Editing a minibinder against SsrA-binding protein

The target is bacterial SsrA-binding protein.

Target sequence: MGHGVKIENKKAFHDYTILETIEAGIELKGPEVKSIRQGSVSMRDSYAAFENKSQLFLHNMHISQYPGALEKLDPMRKRRLLLHRNELLRWQKKVEEKGLTIVPLSLYTNKKGKIKVNLALVRGKKLFDKRRDIKEREIKKQIERHKKLRGAK

Starting binder sequence: DIAEEAFEVVLRAYKSLLKGVDSKEIGDVRTKASDYKKENPGISEEELIAYINDLFHELVEANQ

The two are predicted to dock like this:
């Protein structure tokens, strides 16, 4: 049985500018771990939010019910994220003061077989994407015209 | 060294999407980040990180 699962949230890379990342643990039930190892999970619209000064929860992550499990679990239940206290406080301050968002970039197994989440502190880029798309085209054109590859290599 | 720290933060975030990308192209991003900081001495760390995000995003798209 394969144990090297990695599930990426590619939409997040398109939607957000990534400012920081932290590896976090996640509290899971046994049947949920089995479903994740089968890839029966979606993080597409997931986000993390603080419920108090010491608790960070991952919302909108769908984990399919594992077949034959006796425990019935809500596939969309929120799940507690496990970070060191200093990391929690530092990110909580940034979220509150700068209006930043926390999203998961990936869900994977570490060397010990534990499920981990790569969390990112992000800000949106949709408002700036239209303006930057135009500037990126102009920059690309200038780079093509001034490319230093002429003359040597 | 704010440019090197910013580069490493974004590189770590993009690492899996950069599989198979030539290490020279990744090194070019590091150089561009350093040069950009030199050209913009008052640049904030957040602005530098945003610039590097754009560079890595373009690099991933160019290598699909």
């Amino acid at each position: 049985m394969g144990h090297g699962v990695k599930i990426e949230n590619k939409k997040a890379f398109h939607d957000y500018t990534i400012l920081e990342t932290i590896e976090a643990g996640i509290e899971l039930k046994g049947p949920e771990v089995k479903s994740i190892r089968q890839g029966s999970v979606s993080m597409r619209d997931s986000y993390a939010a603080f419920e108090n000064k010491s608790q960070l929860f991952l919302h909108n992550m769908h984990i399919s019910q594992y077949p034959g499990a006796l425990e019935k679990l809500d596939p969309m239940r929120k799940r507690r994220l496990l970070l060191h206290r200093n990391e929690l406080l530092r990110w909580q301050k940034k979220v509150e003061e700068k209006g930043l968002t926390i999203v998961p970039l990936s869900l994977y197994t570490n060397k010990k077989g534990k499920i981990k989440v790569n969390l990112a502190l992000v800000r949106g880029k949709k408002l700036f994407d239209k303006r930057r798309d135009i500037k990126e085209r102009e920059i690309k054109k200038q780079i093509e015209r001034h490319k230093k590859l002429r003359g040597a290599k | 060294d704010i440019a090197e720290e910013a580069f490493e933060v974004v590189l770590r975030a993009y690492k899996s999407l950069l599989k198979g990308v030539d290490s020279k192209e990744i090194g070019d991003v590091r150089t561009k980040a350093s040069d950009y900081k030199k050209e913009n001495p008052g640049i904030s760390e957040e602005e530098l990180i945003a610039y590097i995000n754009d560079l890595f995003h373009e690099l991933v798209e160019a290598n699909q």

All structures and outcomes described here are computational predictions, and none comes from an experiment.

1. The first design changes K to E at position 15 and H to Y at position 57 of the binder, and it scores far above the starting sequence. Position 15, in helix 1, has no stable contact with the target in either form. In helix 3, H57 rests against target H14 alone, whereas Y57 also reaches target F13. A larger ring covering both aromatic side chains is the likely source of the gain, although the edits are not separated. This becomes the working design.

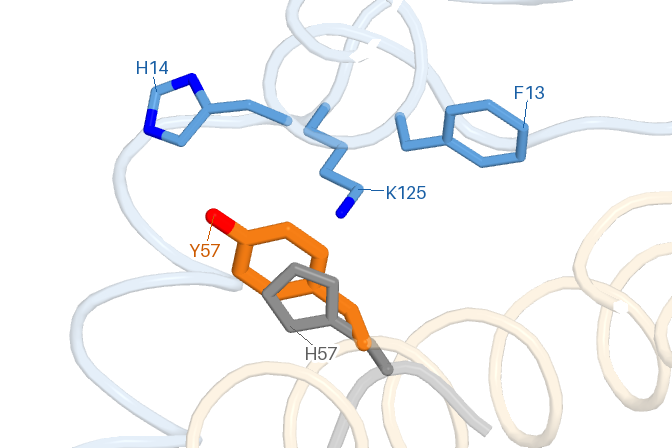
H to Y at position 57 beside target F13, H14 and K125, with the old side chain in gray, the new one in orange and target residues in blue. These views use one predicted model apiece and draw its polar contacts as dashes; the description keeps to bonds found in a majority of the models.

2. Replacing E with T at position 46 and Y with I at position 57 is predicted to impair binding severely. No reliable bound arrangement emerges. E46, in helix 3, only grazes target L19 and R123, so the loss of Y57 is the stronger suspect: isoleucine is hydrophobic but has no flat face to lay against target F13 and H14. Neither edit is kept.

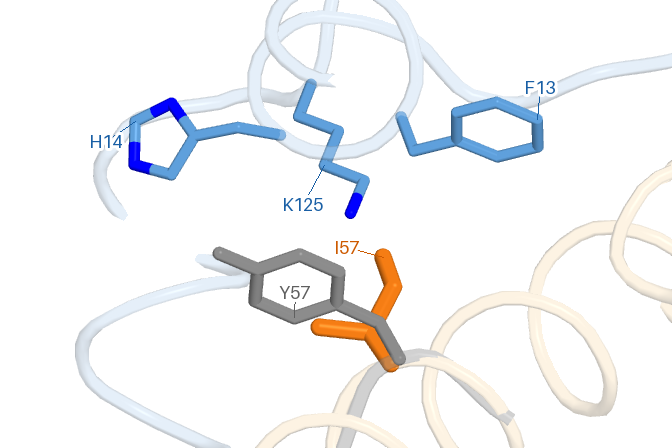
Y to I at position 57, overlaid on the earlier pose, with target F13, H14 and K125.

3. With G to D at position 20 and E to Y at position 46, predicted affinity increases. Loop position 20 makes no lasting contact before or after. Y46, unlike the glutamate, lies against target L19 and E20 and forms hydrogen bonds with target E20 and K94, while binder E47 gains a salt bridge to target R123. Tyrosine plausibly suits this mixed surface by pairing a nonpolar ring with a polar tip. Both edits enter the working design.

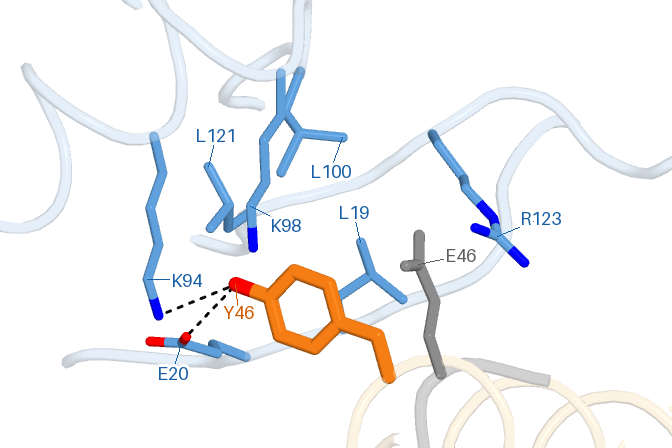
E to Y at position 46 among target L19, E20, K94, K98, L100, L121 and R123.

4. A design with Y to E at position 46 and Y to G at position 57 ranks far lower. It cannot be placed on the target with confidence. The edits remove the ring that contacts target L19, E20 and K94, along with the ring that covers target F13 and H14 and here hydrogen bonds to the latter. Since E46 is tolerated in design 1, glycine, which lacks a side chain and tends to weaken helices, is probably the more damaging edit. The working design stands.

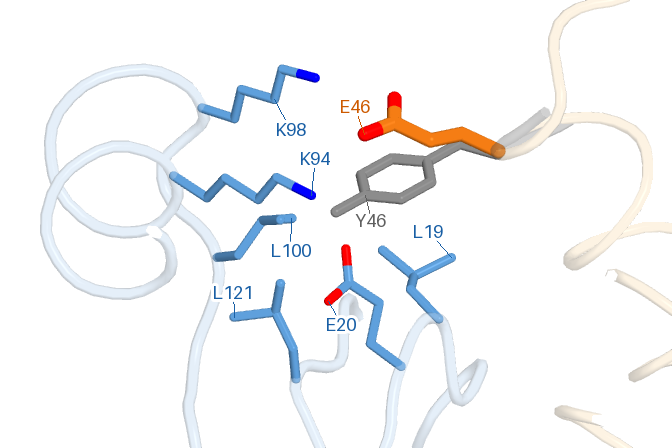
Y to E at position 46, superimposed on the earlier pose, with target L19, E20, K94, K98, L100 and L121.

5. Changing E to N at position 47 and E to R at position 58, both in helix 3, is expected to reduce affinity. Neutral N47 loses the salt bridge to target R123, and position 58 stays out of steady contact. The binder also moves: its L17 gains target E8, but Y46 loses its hydrogen bonds and N53 its packing against target I18. The cost may come from the altered charges, the movement or both, and the edits are dropped.

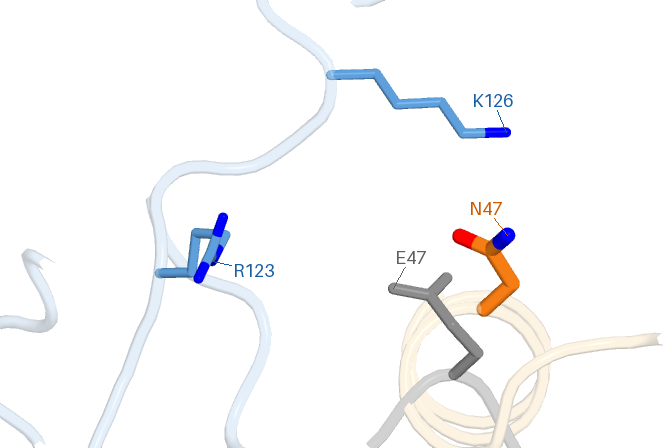
E to N at position 47 near target R123 and K126.

6. The next design carries S to Q at position 16 and E to W at position 47, and it scores far below the working design. Its position on the target is uncertain. Binder S16, in helix 1, hydrogen bonds to target E8, and E47 pairs with target R123. Both give way to larger side chains, so crowding and lost polar contacts are each possible causes. The design is set aside.

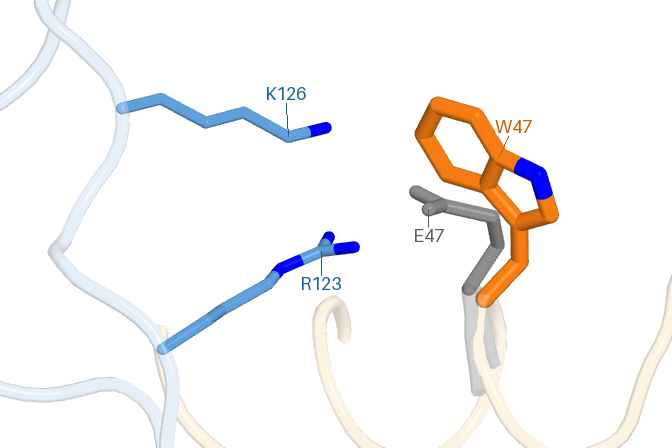
E to W at position 47, placed on the earlier pose, with target R123 and K126.

7. Editing R to K at position 12 and S to G at position 16 is predicted to improve binding. In helix 1, K12 now brushes target T21, and G16 trades the serine hydrogen bond for faint contact with target K6 and E8. The binder shifts, bringing its L17 against target E8 but giving up the Y46 hydrogen bonds and the E47 salt bridge. These contacts do not readily explain the gain, though smaller side chains may let the helix settle more comfortably. Both edits are carried forward.

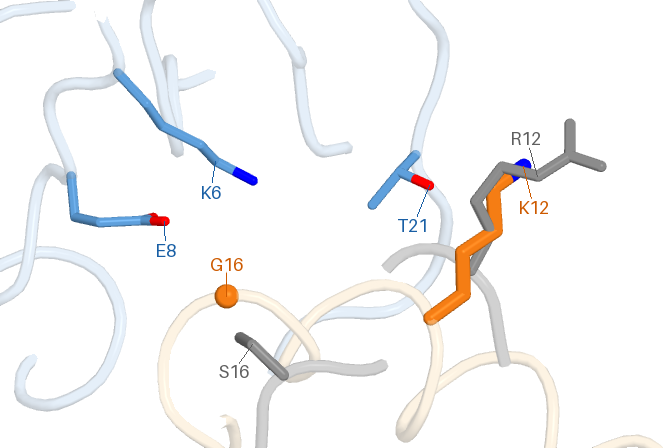
S to G at position 16 and R to K at position 12, with target K6, E8 and T21.

8. When A goes to V at position 13 and L to K at position 17, predicted affinity decreases sharply. The model finds no convincing complex. In the working design, these helix 1 residues meet the target directly, A13 at I18 and L17 at E8, K10 and F13. Branched valine may be too wide for the alanine site, and lysine would bring a positive charge near target K10 in place of a hydrophobic contact. Neither is retained.

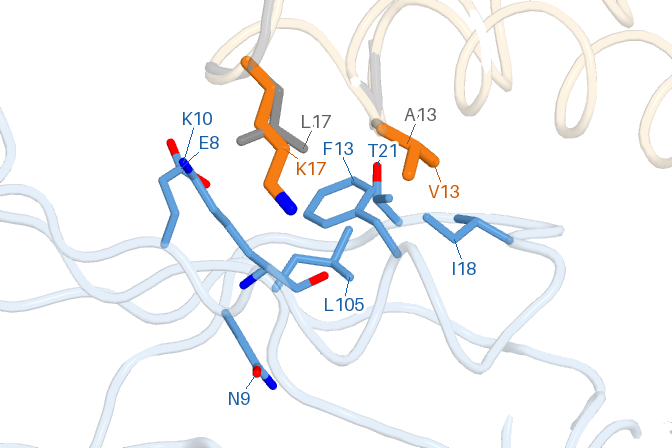
L to K at position 17 and A to V at position 13, overlaid on the earlier pose, with target E8, N9, K10, F13, I18, T21 and L105.

9. The pairing of Y to W at position 14 with A to E at position 50 ranks far lower, and no dependable pose is found. Binder Y14, in helix 1, sits against target F13, while A50, in helix 3, lightly meets target T17. Tryptophan stays aromatic but needs more room, and glutamate adds length and charge close to the target. Either could disturb the fit, and the working design is unchanged.

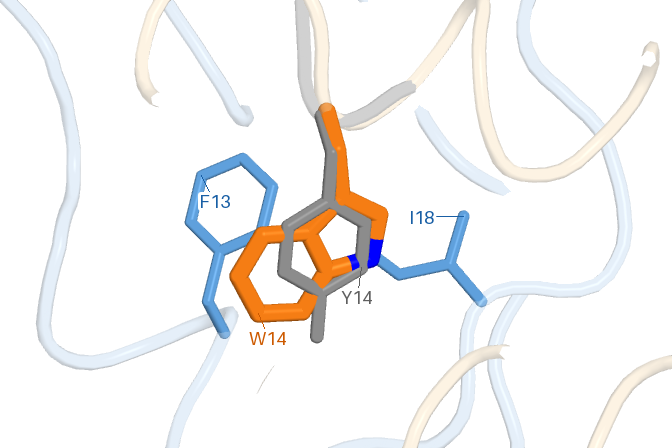
Y to W at position 14, set on the earlier pose, beside target F13 and I18.

10. Substituting A to L at position 13 and I to M at position 49 is expected to reduce affinity greatly. The binding mode becomes unresolved. Binder A13 contacts target I18, and I49, in helix 3, contacts target L19. Both replacements are hydrophobic, which suggests that shape matters here: leucine may hold helix 1 away from the target strand, and flexible methionine may fit less snugly than isoleucine. Both are discarded.

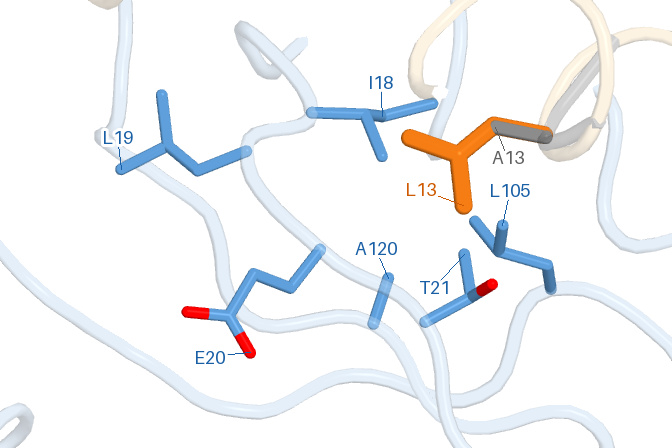
A to L at position 13, superimposed on the earlier pose, with target I18, L19, E20, T21, L105 and A120.

11. With Y to V at position 14 and I to W at position 49, the design scores far below the working design and has no trustworthy placement. Valine removes the ring that meets target F13, while tryptophan puts a much larger group where isoleucine meets target L19. A gap at one site or crowding at the other could be responsible. The edits are not adopted.

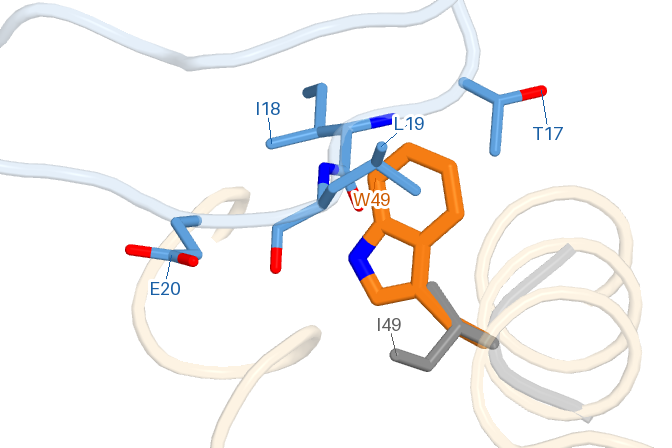
I to W at position 49, overlaid on the earlier pose, with target T17, I18, L19 and E20.

12. Two helix 3 edits, I to L at position 49 and N to L at position 53, are predicted to impair binding heavily. No well-defined complex results. Binder N53 lies against target T17 and hydrogen bonds to the backbone of target I18. Leucine cannot make that bond and could leave a polar backbone group covered but unpaired. This seems more disruptive than the change of branching beside target L19, although neither edit is tested alone. The working design remains.

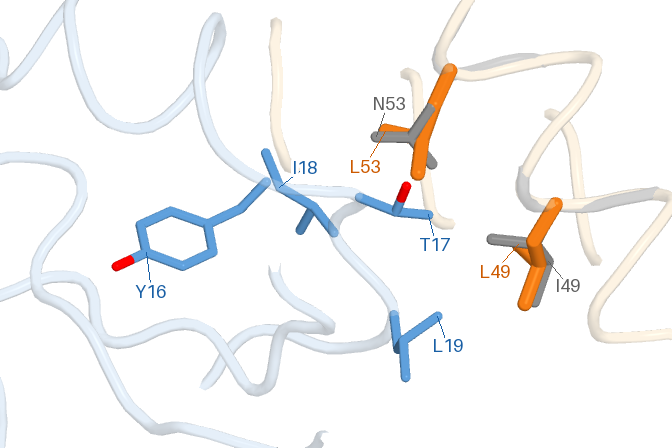
N to L at position 53 and I to L at position 49, placed on the earlier pose, with target Y16, T17, I18 and L19.

13. Combining A to L at position 13 with D to E at position 54 gives a design that ranks far lower, with no secure pose. D54, in helix 3, forms a salt bridge with target R132, and glutamate preserves the charge while lengthening the side chain. Every enlargement of binder A13 has now accompanied a steep decline, which points to limited space beside target I18 without proving it. Both edits are left behind.

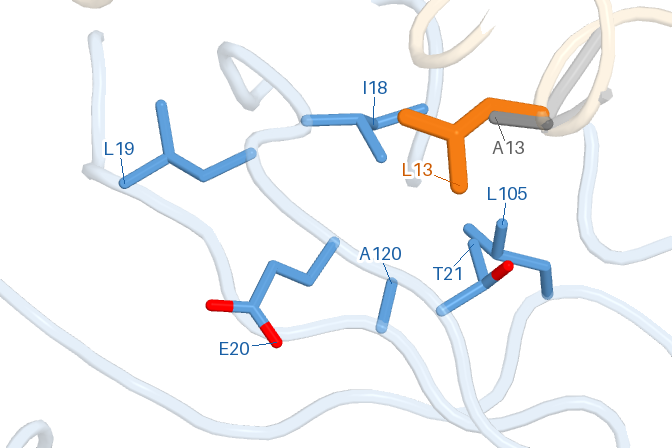
A to L at position 13, set on the earlier pose, among target I18, L19, E20, T21, L105 and A120.

14. For Y to K at position 14 and Y to F at position 57, predicted affinity decreases steeply. The binder is not docked reliably. Both tyrosines contact target F13, and Y57 also contacts target H14. Phenylalanine keeps the ring and loses only the hydroxyl, whereas lysine replaces a ring with a flexible, charged chain, making position 14 the likelier cause. The design is not pursued.

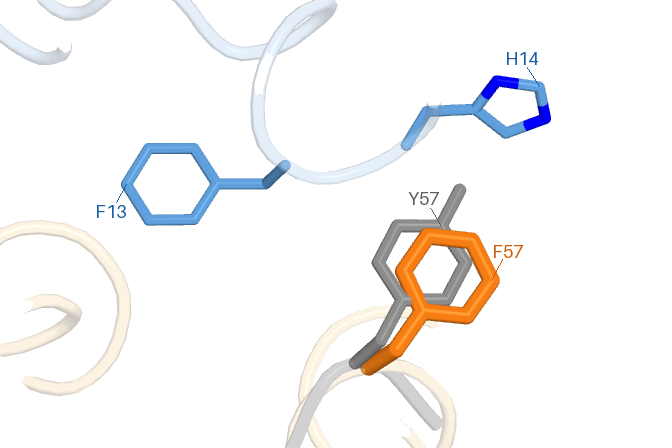
Y to F at position 57, overlaid on the earlier pose, with target F13 and H14.

15. A design with Y to Q at position 14 and Y to R at position 57 scores far below the working design. Again the model gives no credible pose. Both binder rings around target F13 are gone, and long polar side chains presumably cannot reproduce their broad, rigid contact. The working design keeps its tyrosines.

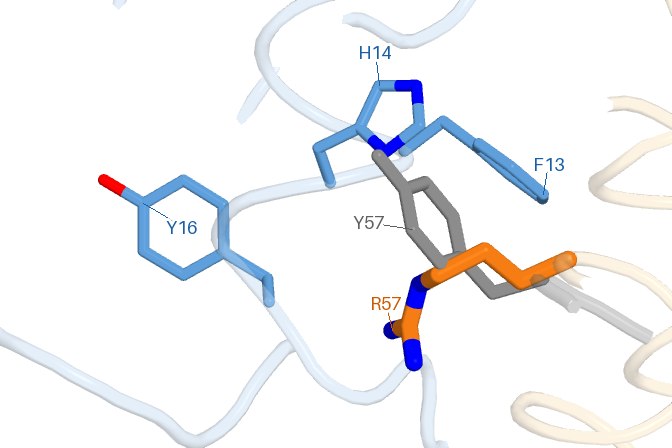
Y to R at position 57 near target F13, H14 and Y16.

16. Changing V to I at position 9 and G to Y at position 16 is expected to reduce affinity. In helix 1, V9 grazes target L19 and E20, and I9 grazes only L19. Y16 makes fuller contact than glycine with target K6 and E8, but the binder shifts and its L17 loses target E8. Added contact does not guarantee a better fit, and the bulky ring may displace the helix. Neither edit is taken up.

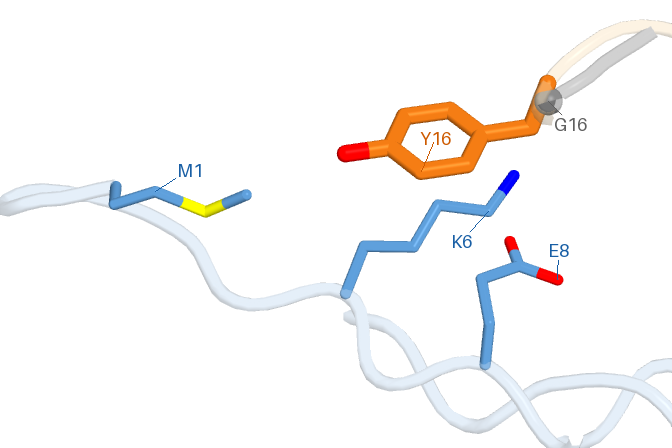
G to Y at position 16, with the old binder overlaid on the new pose, near target M1, K6 and E8.

17. With V to F at position 9 and Y to F at position 57, the design ranks higher. Where valine only skims the target, F9 extends across target I18, L19, E20 and T21. F57 keeps target F13 and H14 and adds K125. As the binder shifts, its Y46 regains packing against target E20 and hydrogen bonds to target E20 and K94, while its L17 loses target E8. The broad F9 contact is a plausible main contributor, though the edits are not isolated. Both are kept.

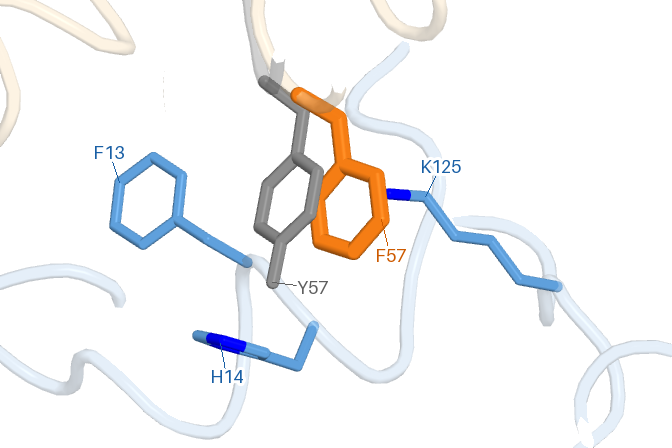
Y to F at position 57 with target F13, H14 and K125.

Design 17 is the best overall. It scores far above the start, has a confidently predicted interface, and differs from the starting binder by F9, K12, E15, G16, D20, Y46 and F57.

Final binder sequence: DIAEEAFEFVLKAYEGLLKDVDSKEIGDVRTKASDYKKENPGISEYELIAYINDLFFELVEANQ

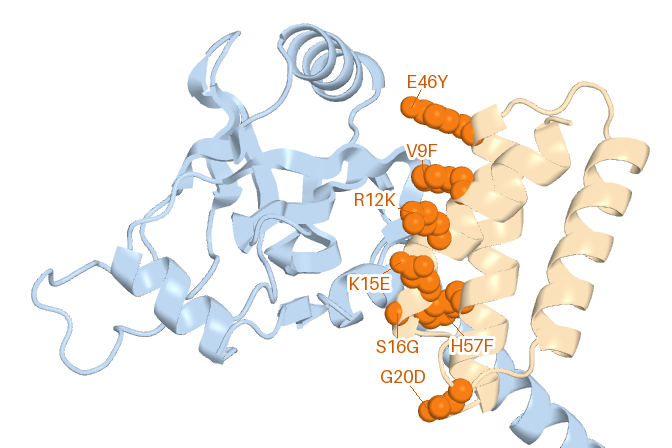
The whole final complex, with the target in pale blue, the binder in pale orange and side chains that differ from the start as orange spheres.

The predictions favor a binder whose helices 1 and 3 cover two neighbouring parts of the target. At the helical patch around target F13 and H14, they favor tyrosine at binder position 14, leucine at 17, and phenylalanine or tyrosine at 57, where the hydroxyl appears dispensable. Along the target strand from T17 to T21, they favor a broad ring at binder position 9, a small alanine at 13, isoleucine at 49, and asparagine at 53 to hydrogen bond with the backbone of target I18.

Beside this strand, tyrosine at binder position 46 offers both packing and hydrogen bonds to target E20 and K94. Glutamate at 47 pairs with target R123 in the final design, although design 7 advances without that salt bridge. A small residue is preferred at binder position 16.

The predictions disfavor enlarging binder positions 13 and 16, replacing Y14 or I49, removing the ring at 57, adding charge at 17 or 50, and losing the hydrogen-bonding side chain at 53. Because every design changes a pair of residues, these preferences are inferences, firmest where different replacements at one position point the same way.